# Mutating a nanobody against a MerR family regulator

The target was a MerR family transcriptional regulator from Aurantimonas.

Target sequence: MNLAIGDLSRRTGVKIPTIRYYEEIGLLPAPPRSAGNRRLYGEAHLRRLGFVRHARELGFDIEAIRELLDLAGHPTRPCAKADEIATAHLADIDRKRSEEHTS

Starting nanobody, numbered sequentially rather than by an antibody scheme: QVKLQQSGGGLVQPGGSLRLSCAASESTSIPLQSGWYRQAPGNQRELVATINLLGDTNYADSVKGRFTISRDNAKNTVYLQMNNLEPGDTAVYYCNLLIVGPRLRFSSYWGQGTQVTVSS

This is the structural model for those sequences.
Amino acid sequence: MNLAIGDLSRRTGVKIPTIRYYEEIGLLPAPPRSAGNRRLYGEAHLRRLGFVRHARELGFDIEAIRELLDLAGHPTRPCAKADEIATAHLADIDRKRSEEHTS
Amino acid sequence: QVKLQQSGGGLVQPGGSLRLSCAASESTSIPLQSGWYRQAPGNQRELVATINLLGDTNYADSVKGRFTISRDNAKNTVYLQMNNLEPGDTAVYYCNLLIVGPRLRFSSYWGQGTQVTVSS
């Protein structure tokens, strides 16, 4: 998939100046260029831009979005975070089972 | 509060296939990562596959090339396609959803588990 910036804008609902701003600040990676030196956006850009727009709608600021994108880009970090939360949850379950016997 | 409903497990012969599903209740938060884990009797829960918010996937070495994780955002559902199943794949399979809110508060939700049994 190779999209011009106008096609990317239409498919994501993000205006062209905003797409260029996201590139400038590093939220959207620089796309490869055609022989005519036009930006060519792929499926990865489409998904990433869609996420950024959706996160903005939910109230995430730019720095929070940057942190989420950084976390997602490290394949082990989200798994480690999930394991951390799951471990705490399992401990709560074990504690509740023990508390069935009032002390 | 997100609830996860799993389906698609069962008994299958070696070399067979199954597709597991994990449907989330409606969510107003961003799923940073969805994953499948498995636990055989007497063993610790182990990672099988993950898919992140950008669609990048990661797999345990023991399942690479045989299992495929995918996501249907319209249905809030994550899938695990399991092909060429082996007896060593026998386990209870759990889906996990890691959700993050705007203040970067993380919450982890687990499905109820579904049994997969690979036996001749």

None of these binders was made or tested, and every structure and binding effect below is a prediction.

## CDR2 and the tip of CDR3

The first trial made four mutations in the binder: serine 29 to arginine, threonine 50 to serine, leucine 54 to phenylalanine and glycine 101 to leucine. Leu54 had packed against target Arg48 and Leu69, with a backbone hydrogen bond to Arg47, while the others only grazed the target. Predicted affinity fell, and the starting design remained the current lead. The variant had no reliable pose from which to read a cause.

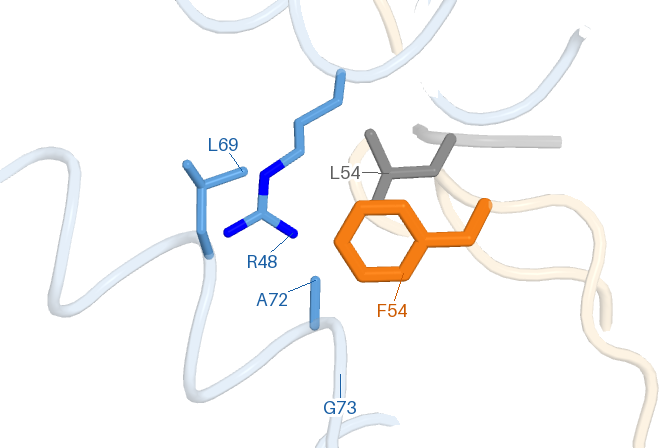
Leucine 54 to phenylalanine near target Arg48, Leu69 and Ala72, with the old side chain gray, the new one orange and target residues blue. Throughout, dashed lines are the polar contacts of just the one model drawn; the text counts only contacts that most of the models share.

Trial 2 changed leucine 53 to tryptophan, leucine 54 to methionine, leucine 98 to lysine and serine 107 to isoleucine. Leu53 had rested on target Phe51 and Ala72, and Leu98 on Pro78, Lys81 and Ala82. The variant came out far behind in the prediction, with no dependable pose. Tryptophan may have been too bulky, or the new lysine may have been repelled by target Lys81.

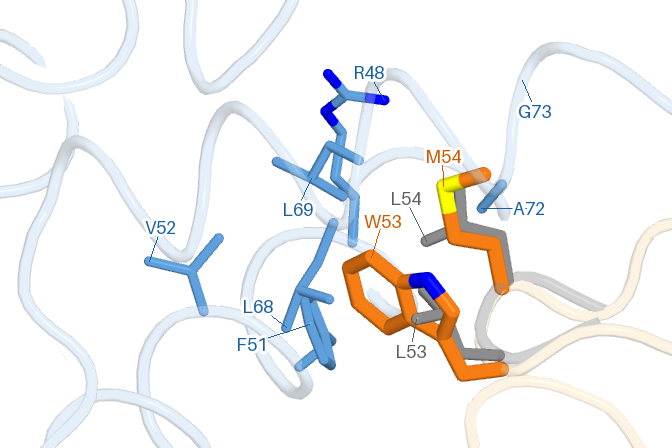
Leucine 53 to tryptophan and leucine 54 to methionine, overlaid on the earlier pose near target Arg48, Phe51 and Leu69.

Trial 3 mutated only glycine 101 to asparagine, at a CDR3 position that brushed target Phe60. Predicted affinity rose, making this the current lead. Asn101 still only brushed Phe60, but its neighbor Pro102 gained contact with target Gly59. Replacing a flexible glycine may have helped settle the loop.

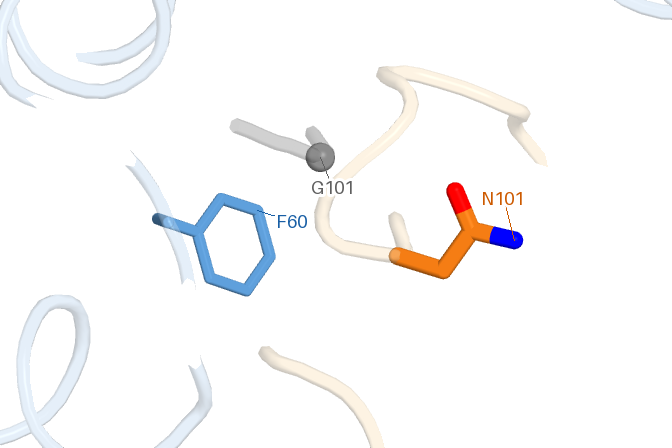
Glycine 101 to asparagine beside target Phe60.

In trial 4, leucine 53 to asparagine replaced a side chain lying against target Phe51, Leu68 and Ala72. Predicted affinity hardly moved, and the lead stayed. Asn53 kept only Phe51, but the binder shifted, bringing Leu54 onto Phe51, Leu98 onto Pro78 and Ser108 onto Ala82. These gains may have offset the loss.

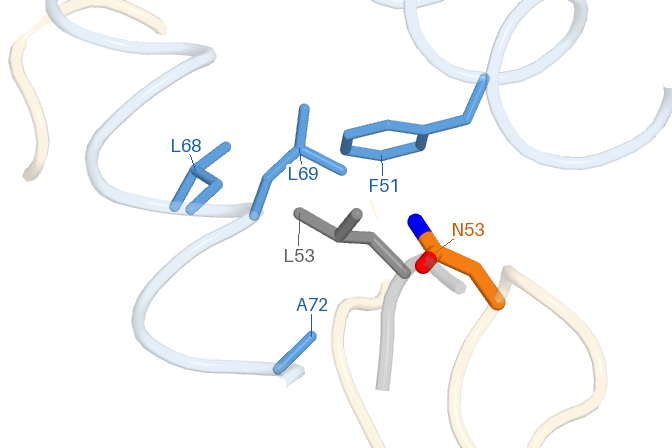
Leucine 53 to asparagine among target Phe51, Leu68 and Ala72.

Trial 5 reworked CDR3 with proline 102 to leucine, arginine 103 to isoleucine, leucine 104 to phenylalanine and serine 107 to isoleucine. Pro102 had covered target Gly59 and Phe60, and Leu104 had met Ala64, Glu67 and Leu68; the other two had no stable partners. The set was expected to hurt binding. The pose moved, yet the new residues kept the same partners, so the contacts offered no explanation.

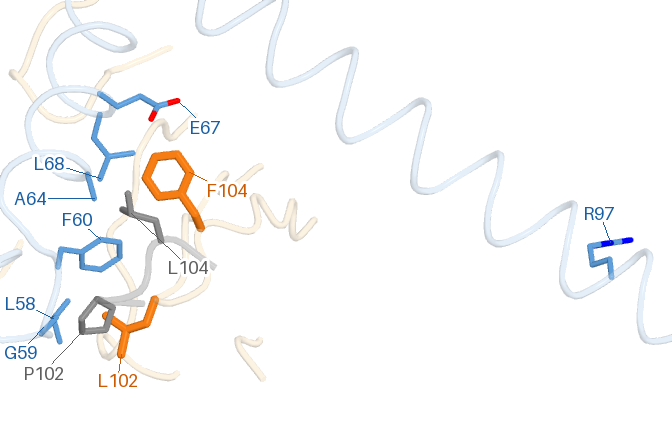
Leucine 104 to phenylalanine and proline 102 to leucine near target Gly59, Phe60, Ala64, Glu67 and Leu68.

Trial 6 combined asparagine 52 to aspartate, leucine 53 to phenylalanine, valine 100 to isoleucine and asparagine 101 to aspartate. Asn52 had hydrogen-bonded to the backbone of target Ala72, and Val100 had packed on Phe60 and Leu68. This variant underperformed in silico. Ile100 kept its partners and Phe53 traded Leu68 for Leu69, but Asp52 lost the hydrogen bond. That may have contributed, since aspartate lacks asparagine's hydrogen-donating amide.

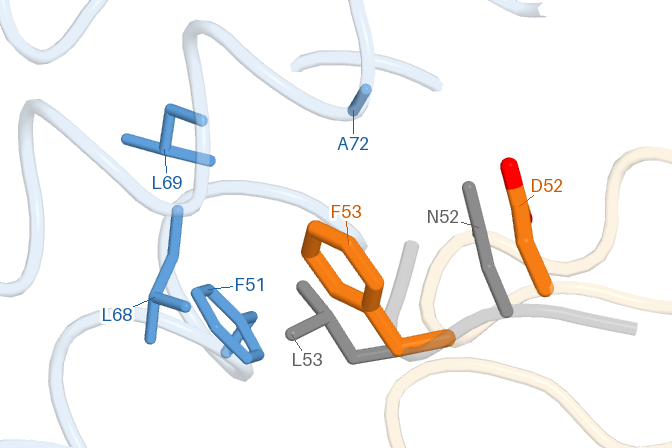
Leucine 53 to phenylalanine and asparagine 52 to aspartate near target Phe51, Leu69 and Ala72.

## The surface around target Leu68

Trial 7 introduced leucine 32 to phenylalanine, leucine 53 to asparagine, leucine 54 to valine and serine 108 to glutamine. Leu32 had only skimmed target Leu68 and Leu71, the two CDR2 leucines had spanned Arg48, Phe51, Leu68, Leu69 and Ala72, and Ser108 had no steady partner. The combination was predicted to stabilize the complex, and all four mutations joined the current lead.

In a shifted pose, Phe32 packed against target Leu68, Leu71 and His89, while Ile30 gained His54. Asn53 and Val54 touched less than their predecessors. The larger ring at 32 plausibly reached hydrophobic surface that leucine had barely used, though it was never tried alone.

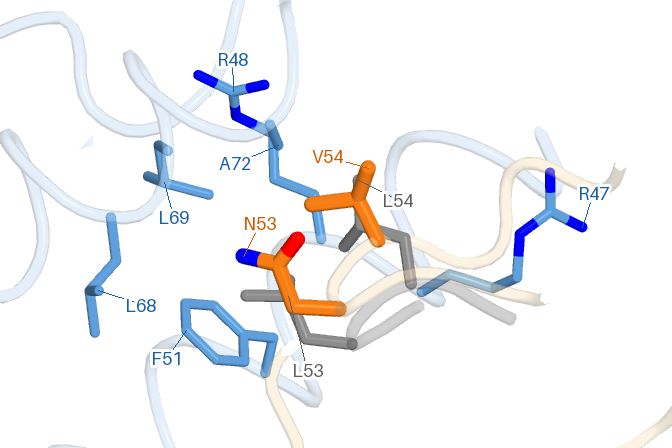
Leucine 54 to valine and leucine 53 to asparagine near target Arg47, Arg48 and Phe51.

Next, trial 8 tried asparagine 53 to tryptophan, asparagine 101 to methionine, proline 102 to methionine and leucine 104 to aspartate. The old residues had touched target Phe51, Gly59, Phe60 and the patch formed by Ala64, Glu67 and Leu68. Predicted affinity fell sharply, and no trustworthy pose emerged. One likely problem was that Asp104 would put a negative charge beside target Glu67 while giving up hydrophobic packing.

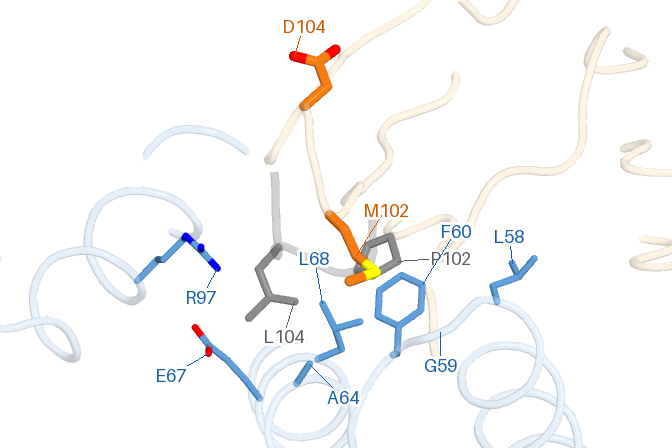
Leucine 104 to aspartate and proline 102 to methionine, overlaid on the earlier pose near target Phe60, Glu67 and Leu68.

Trial 9 made serine 29 to arginine, proline 31 to asparagine, asparagine 52 to arginine and phenylalanine 106 to tyrosine. Only Phe106 had been firmly engaged, on target Leu90 and Ile93. The variant was predicted to destabilize the complex severely. The binder moved, leaving Tyr106 loosely against Leu68, Lys81 and His101, and Arg52 grazing Thr76 and Cys79. Losing the nonpolar packing at 106 may have been part of the cost.

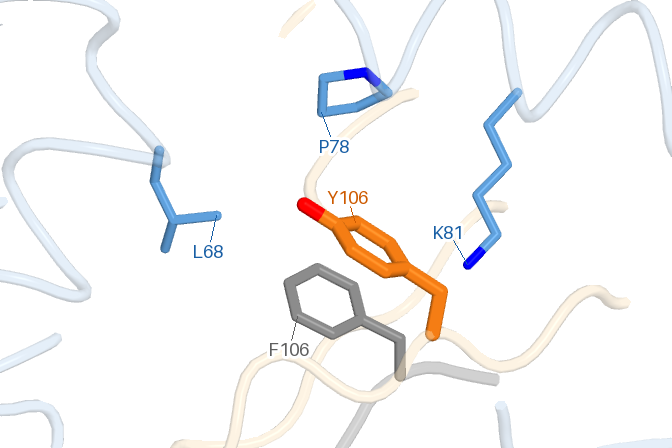
Phenylalanine 106 to tyrosine near target Leu68, Pro78 and Lys81, with the old binder overlaid on the new pose.

Trial 10 brought together phenylalanine 32 to tyrosine, glycine 55 to valine, leucine 104 to arginine and phenylalanine 106 to tyrosine. Gly55 had lightly touched target Arg47, and the other three had packed on largely hydrophobic surface, including Leu68, Leu71 and Leu90. The result fell far behind in the prediction and lacked a credible pose. Although Arg104 might have paired with target Glu67, these sites probably suited hydroxyls and charges poorly.

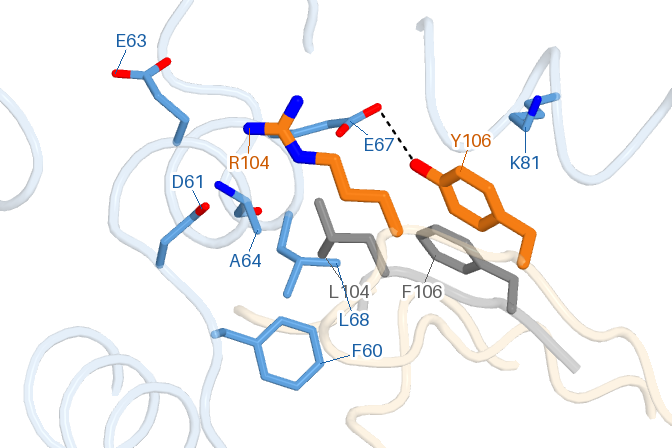
Leucine 104 to arginine and phenylalanine 106 to tyrosine near target Glu67, Leu68 and Lys81.

## The Phe51 and Phe60 patch and its edges

Trial 11 changed serine 27 to glutamine, serine 29 to methionine, valine 100 to serine and asparagine 101 to valine. Among these, only Val100 had made solid contact, with target Phe60 and Leu68. The mutations were expected to hurt binding badly, and the pose was unresolved. A small, polar serine would probably cover those greasy side chains less well than valine.

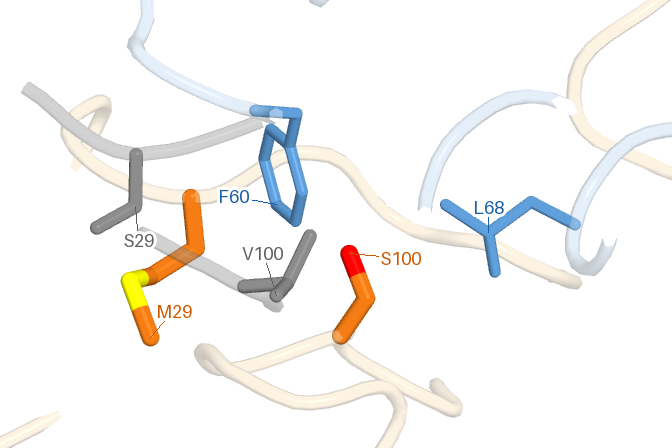
Valine 100 to serine and serine 29 to methionine, with target Phe60 and Leu68.

Trial 12 paired serine 29 to valine and glutamine 33 to asparagine with two reversions, valine 54 to leucine and glutamine 108 to serine. Val54 had packed on target Arg48 and hydrogen-bonded to Arg47 through its backbone, while the rest made glancing contacts. The variant came out level in the prediction and was not kept. Leu54 added Phe51, Leu69 and Ala72, so either that packing was worth little or the other mutations cancelled it.

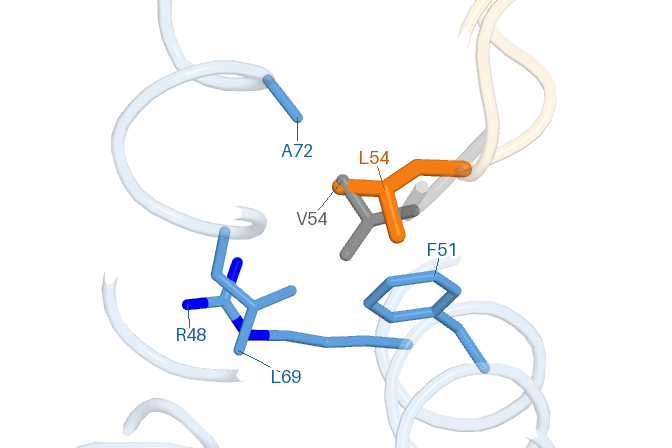
Valine 54 to leucine among target Arg48, Phe51, Leu69 and Ala72.

Trial 13 tested isoleucine 30 to phenylalanine, glutamine 33 to histidine, proline 102 to phenylalanine and phenylalanine 106 to valine. Ile30 had nestled among target Phe51, His54, Ala55, Leu58 and Phe60, with Pro102 nearby on Gly59 and Phe60. Predicted affinity dropped steeply, and no convincing pose was found. The new rings may have crowded this patch while valine left a gap at 106.

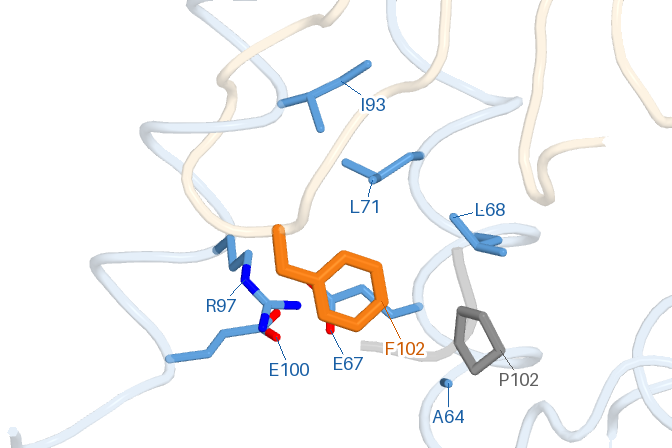
Proline 102 to phenylalanine, overlaid on the earlier pose near target Ala64, Glu67 and Leu68.

Trial 14 changed just asparagine 53 to valine, against target Phe51. It performed about as well as the current lead in silico and was set aside. Valine touched the same residue, which suggested that this position accepted modest side chains whether polar or not.

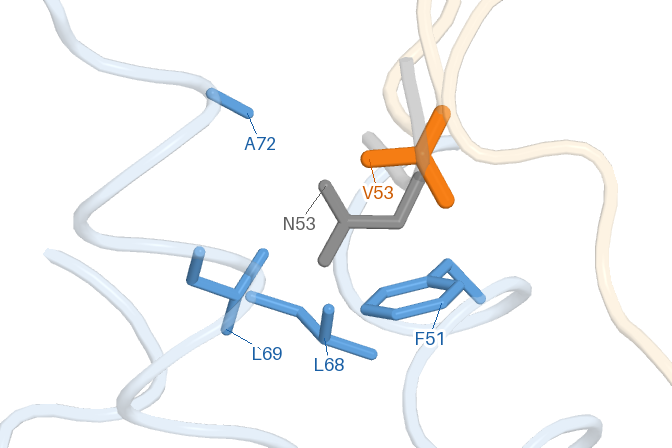
Asparagine 53 to valine beside target Phe51.

## The flanks of CDR3

Trial 15 made valine 54 to glutamine, leucine 98 to isoleucine, proline 102 to isoleucine and phenylalanine 106 to tryptophan. Leu98 had just reached target His89, while the others had packed on Arg48, Gly59, Phe60, Leu90 and Ile93. The variant underperformed by a wide margin in silico, without a reliable pose. Loss of proline's backbone constraint and the extra bulk of tryptophan were both possible causes.

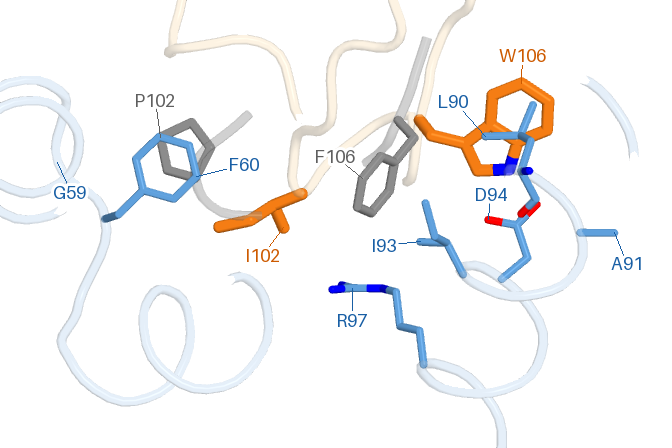
Phenylalanine 106 to tryptophan and proline 102 to isoleucine, overlaid on the earlier pose near target Phe60, Leu90 and Ile93.

Trial 16 isolated leucine 104 to phenylalanine, at the site formed by target Ala64, Glu67 and Leu68. This single mutation was predicted to destabilize the complex greatly. Phe104 touched the same residues, so the contacts did not explain the loss. Perhaps a flat, rigid ring fitted this helix surface less well than a branched leucine.

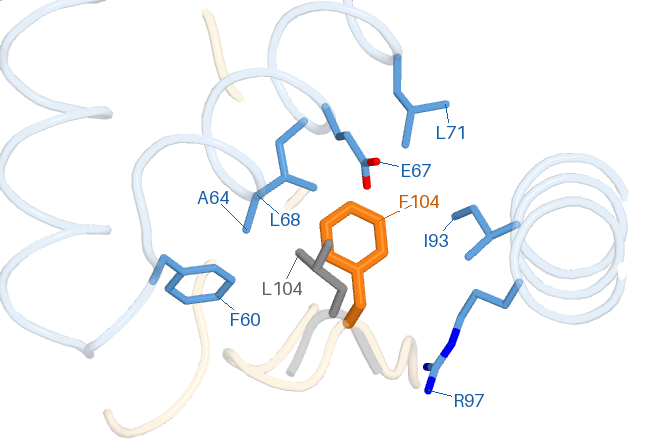
Leucine 104 to phenylalanine against target Ala64, Glu67 and Leu68.

Trial 17 combined isoleucine 30 to glycine, proline 31 to isoleucine, valine 100 to alanine and phenylalanine 106 to methionine. Ile30 and Val100 had both pressed on target Phe60, Phe106 lay on Leu90 and Ile93, and Pro31 had no lasting contact. Predicted affinity fell a long way, and the pose was uncertain. Trimming positions 30 and 100 together probably hollowed out the hydrophobic center of the interface.

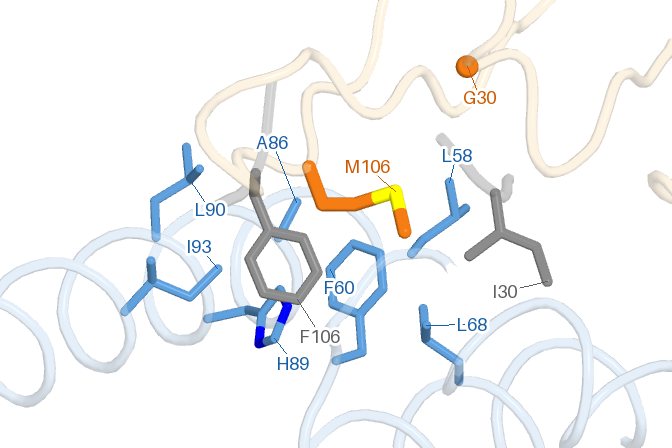
Phenylalanine 106 to methionine and isoleucine 30 to glycine near target Leu58, Phe60, Leu90 and Ile93.

## The CDR1 and CDR2 margins

Trial 18 introduced serine 29 to glutamine, glycine 55 to proline, asparagine 58 to aspartate and phenylalanine 106 to asparagine. Apart from Phe106, these residues had touched the target faintly or not at all. The set came out far behind in the prediction, with no dependable pose. Proline may have distorted CDR2, and asparagine was probably a poor partner for target Leu90 and Ile93.

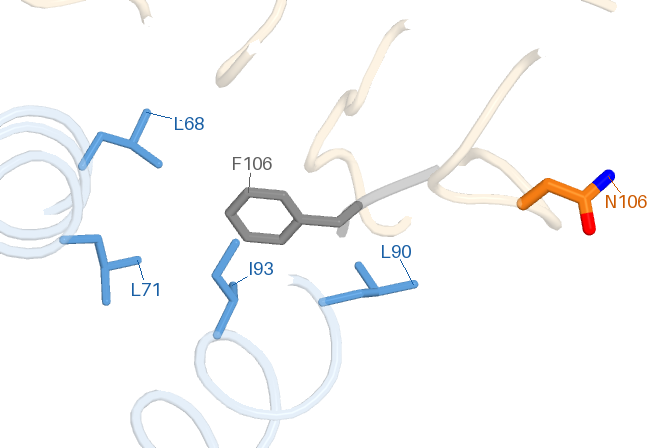
Phenylalanine 106 to asparagine, overlaid on the earlier pose near target Leu68, Leu71, Leu90 and Ile93.

Trial 19 changed threonine 28 to glycine, proline 31 to isoleucine, valine 54 to leucine and isoleucine 99 to leucine. Only Val54 had steady contacts, with target Arg47 and Arg48. The variant outperformed the current lead in silico and replaced it.

Leu54 spread across target Arg48, Phe51, Leu69 and Ala72, and the backbone hydrogen bond to Arg47 now came from Gly55. Gly28 brushed Leu58 and Phe60, while Ile31 and Leu99 made no stable contact. Leu54 had packed similarly in trial 12 with no net predicted gain, so changes in loop shape may also have mattered.

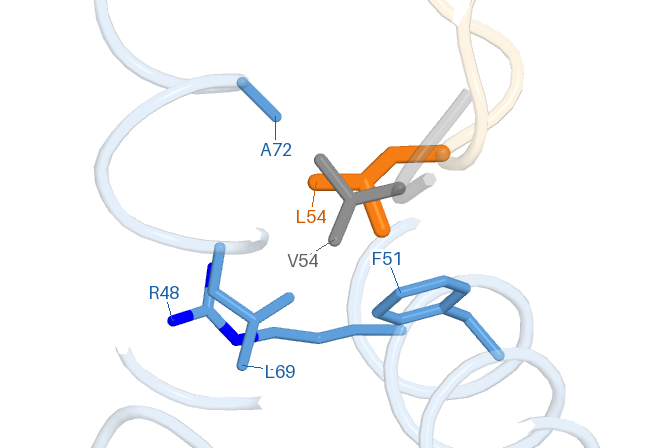
Valine 54 to leucine near target Arg48, Phe51, Leu69 and Ala72.

## The whole interface

The design from trial 19 was the best overall, far ahead of the start in the prediction and with a confidently modelled interface. It carried Gly28, Ile31, Phe32, Asn53, Leu99, Asn101 and Gln108, with position 54 back at its original leucine.

Final sequence: QVKLQQSGGGLVQPGGSLRLSCAASESGSIIFQSGWYRQAPGNQRELVATINNLGDTNYADSVKGRFTISRDNAKNTVYLQMNNLEPGDTAVYYCNLLLVNPRLRFSQYWGQGTQVTVSS

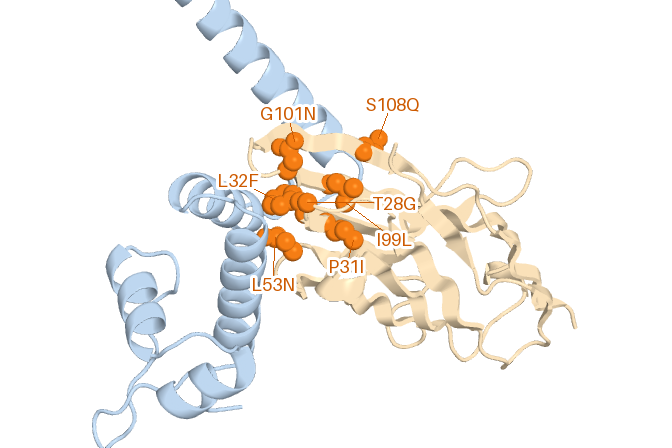
The final complex, with the target pale blue, the binder pale orange and side chains that differ from the start as orange spheres.

The predictions favored a mostly hydrophobic interface built around target Phe51, Phe60, Leu68 and Leu71. On the binder, that meant branched aliphatic side chains at Ile30 (on Phe51 and Phe60), Val100 (on Phe60 and Leu68) and Leu104 (on Ala64, Glu67 and Leu68). Phe32 and Phe106 supplied nonpolar rings, both finishing against Leu68 and Leu71, and Pro102 covered Gly59 and Phe60.

In CDR2, the favored designs had leucine or valine at 54 and a backbone hydrogen bond to target Arg47, while position 53 tolerated leucine, asparagine or valine. In CDR3, asparagine at 101 was predicted to improve on glycine despite making little contact itself.

The clearest thing to avoid was phenylalanine at 104. The predictions also disfavored variants with a charge at 104, a large ring at 53, or any replacement tried at 30, 100, 102 or 106. Those mutations always came with others, so their individual costs remained uncertain.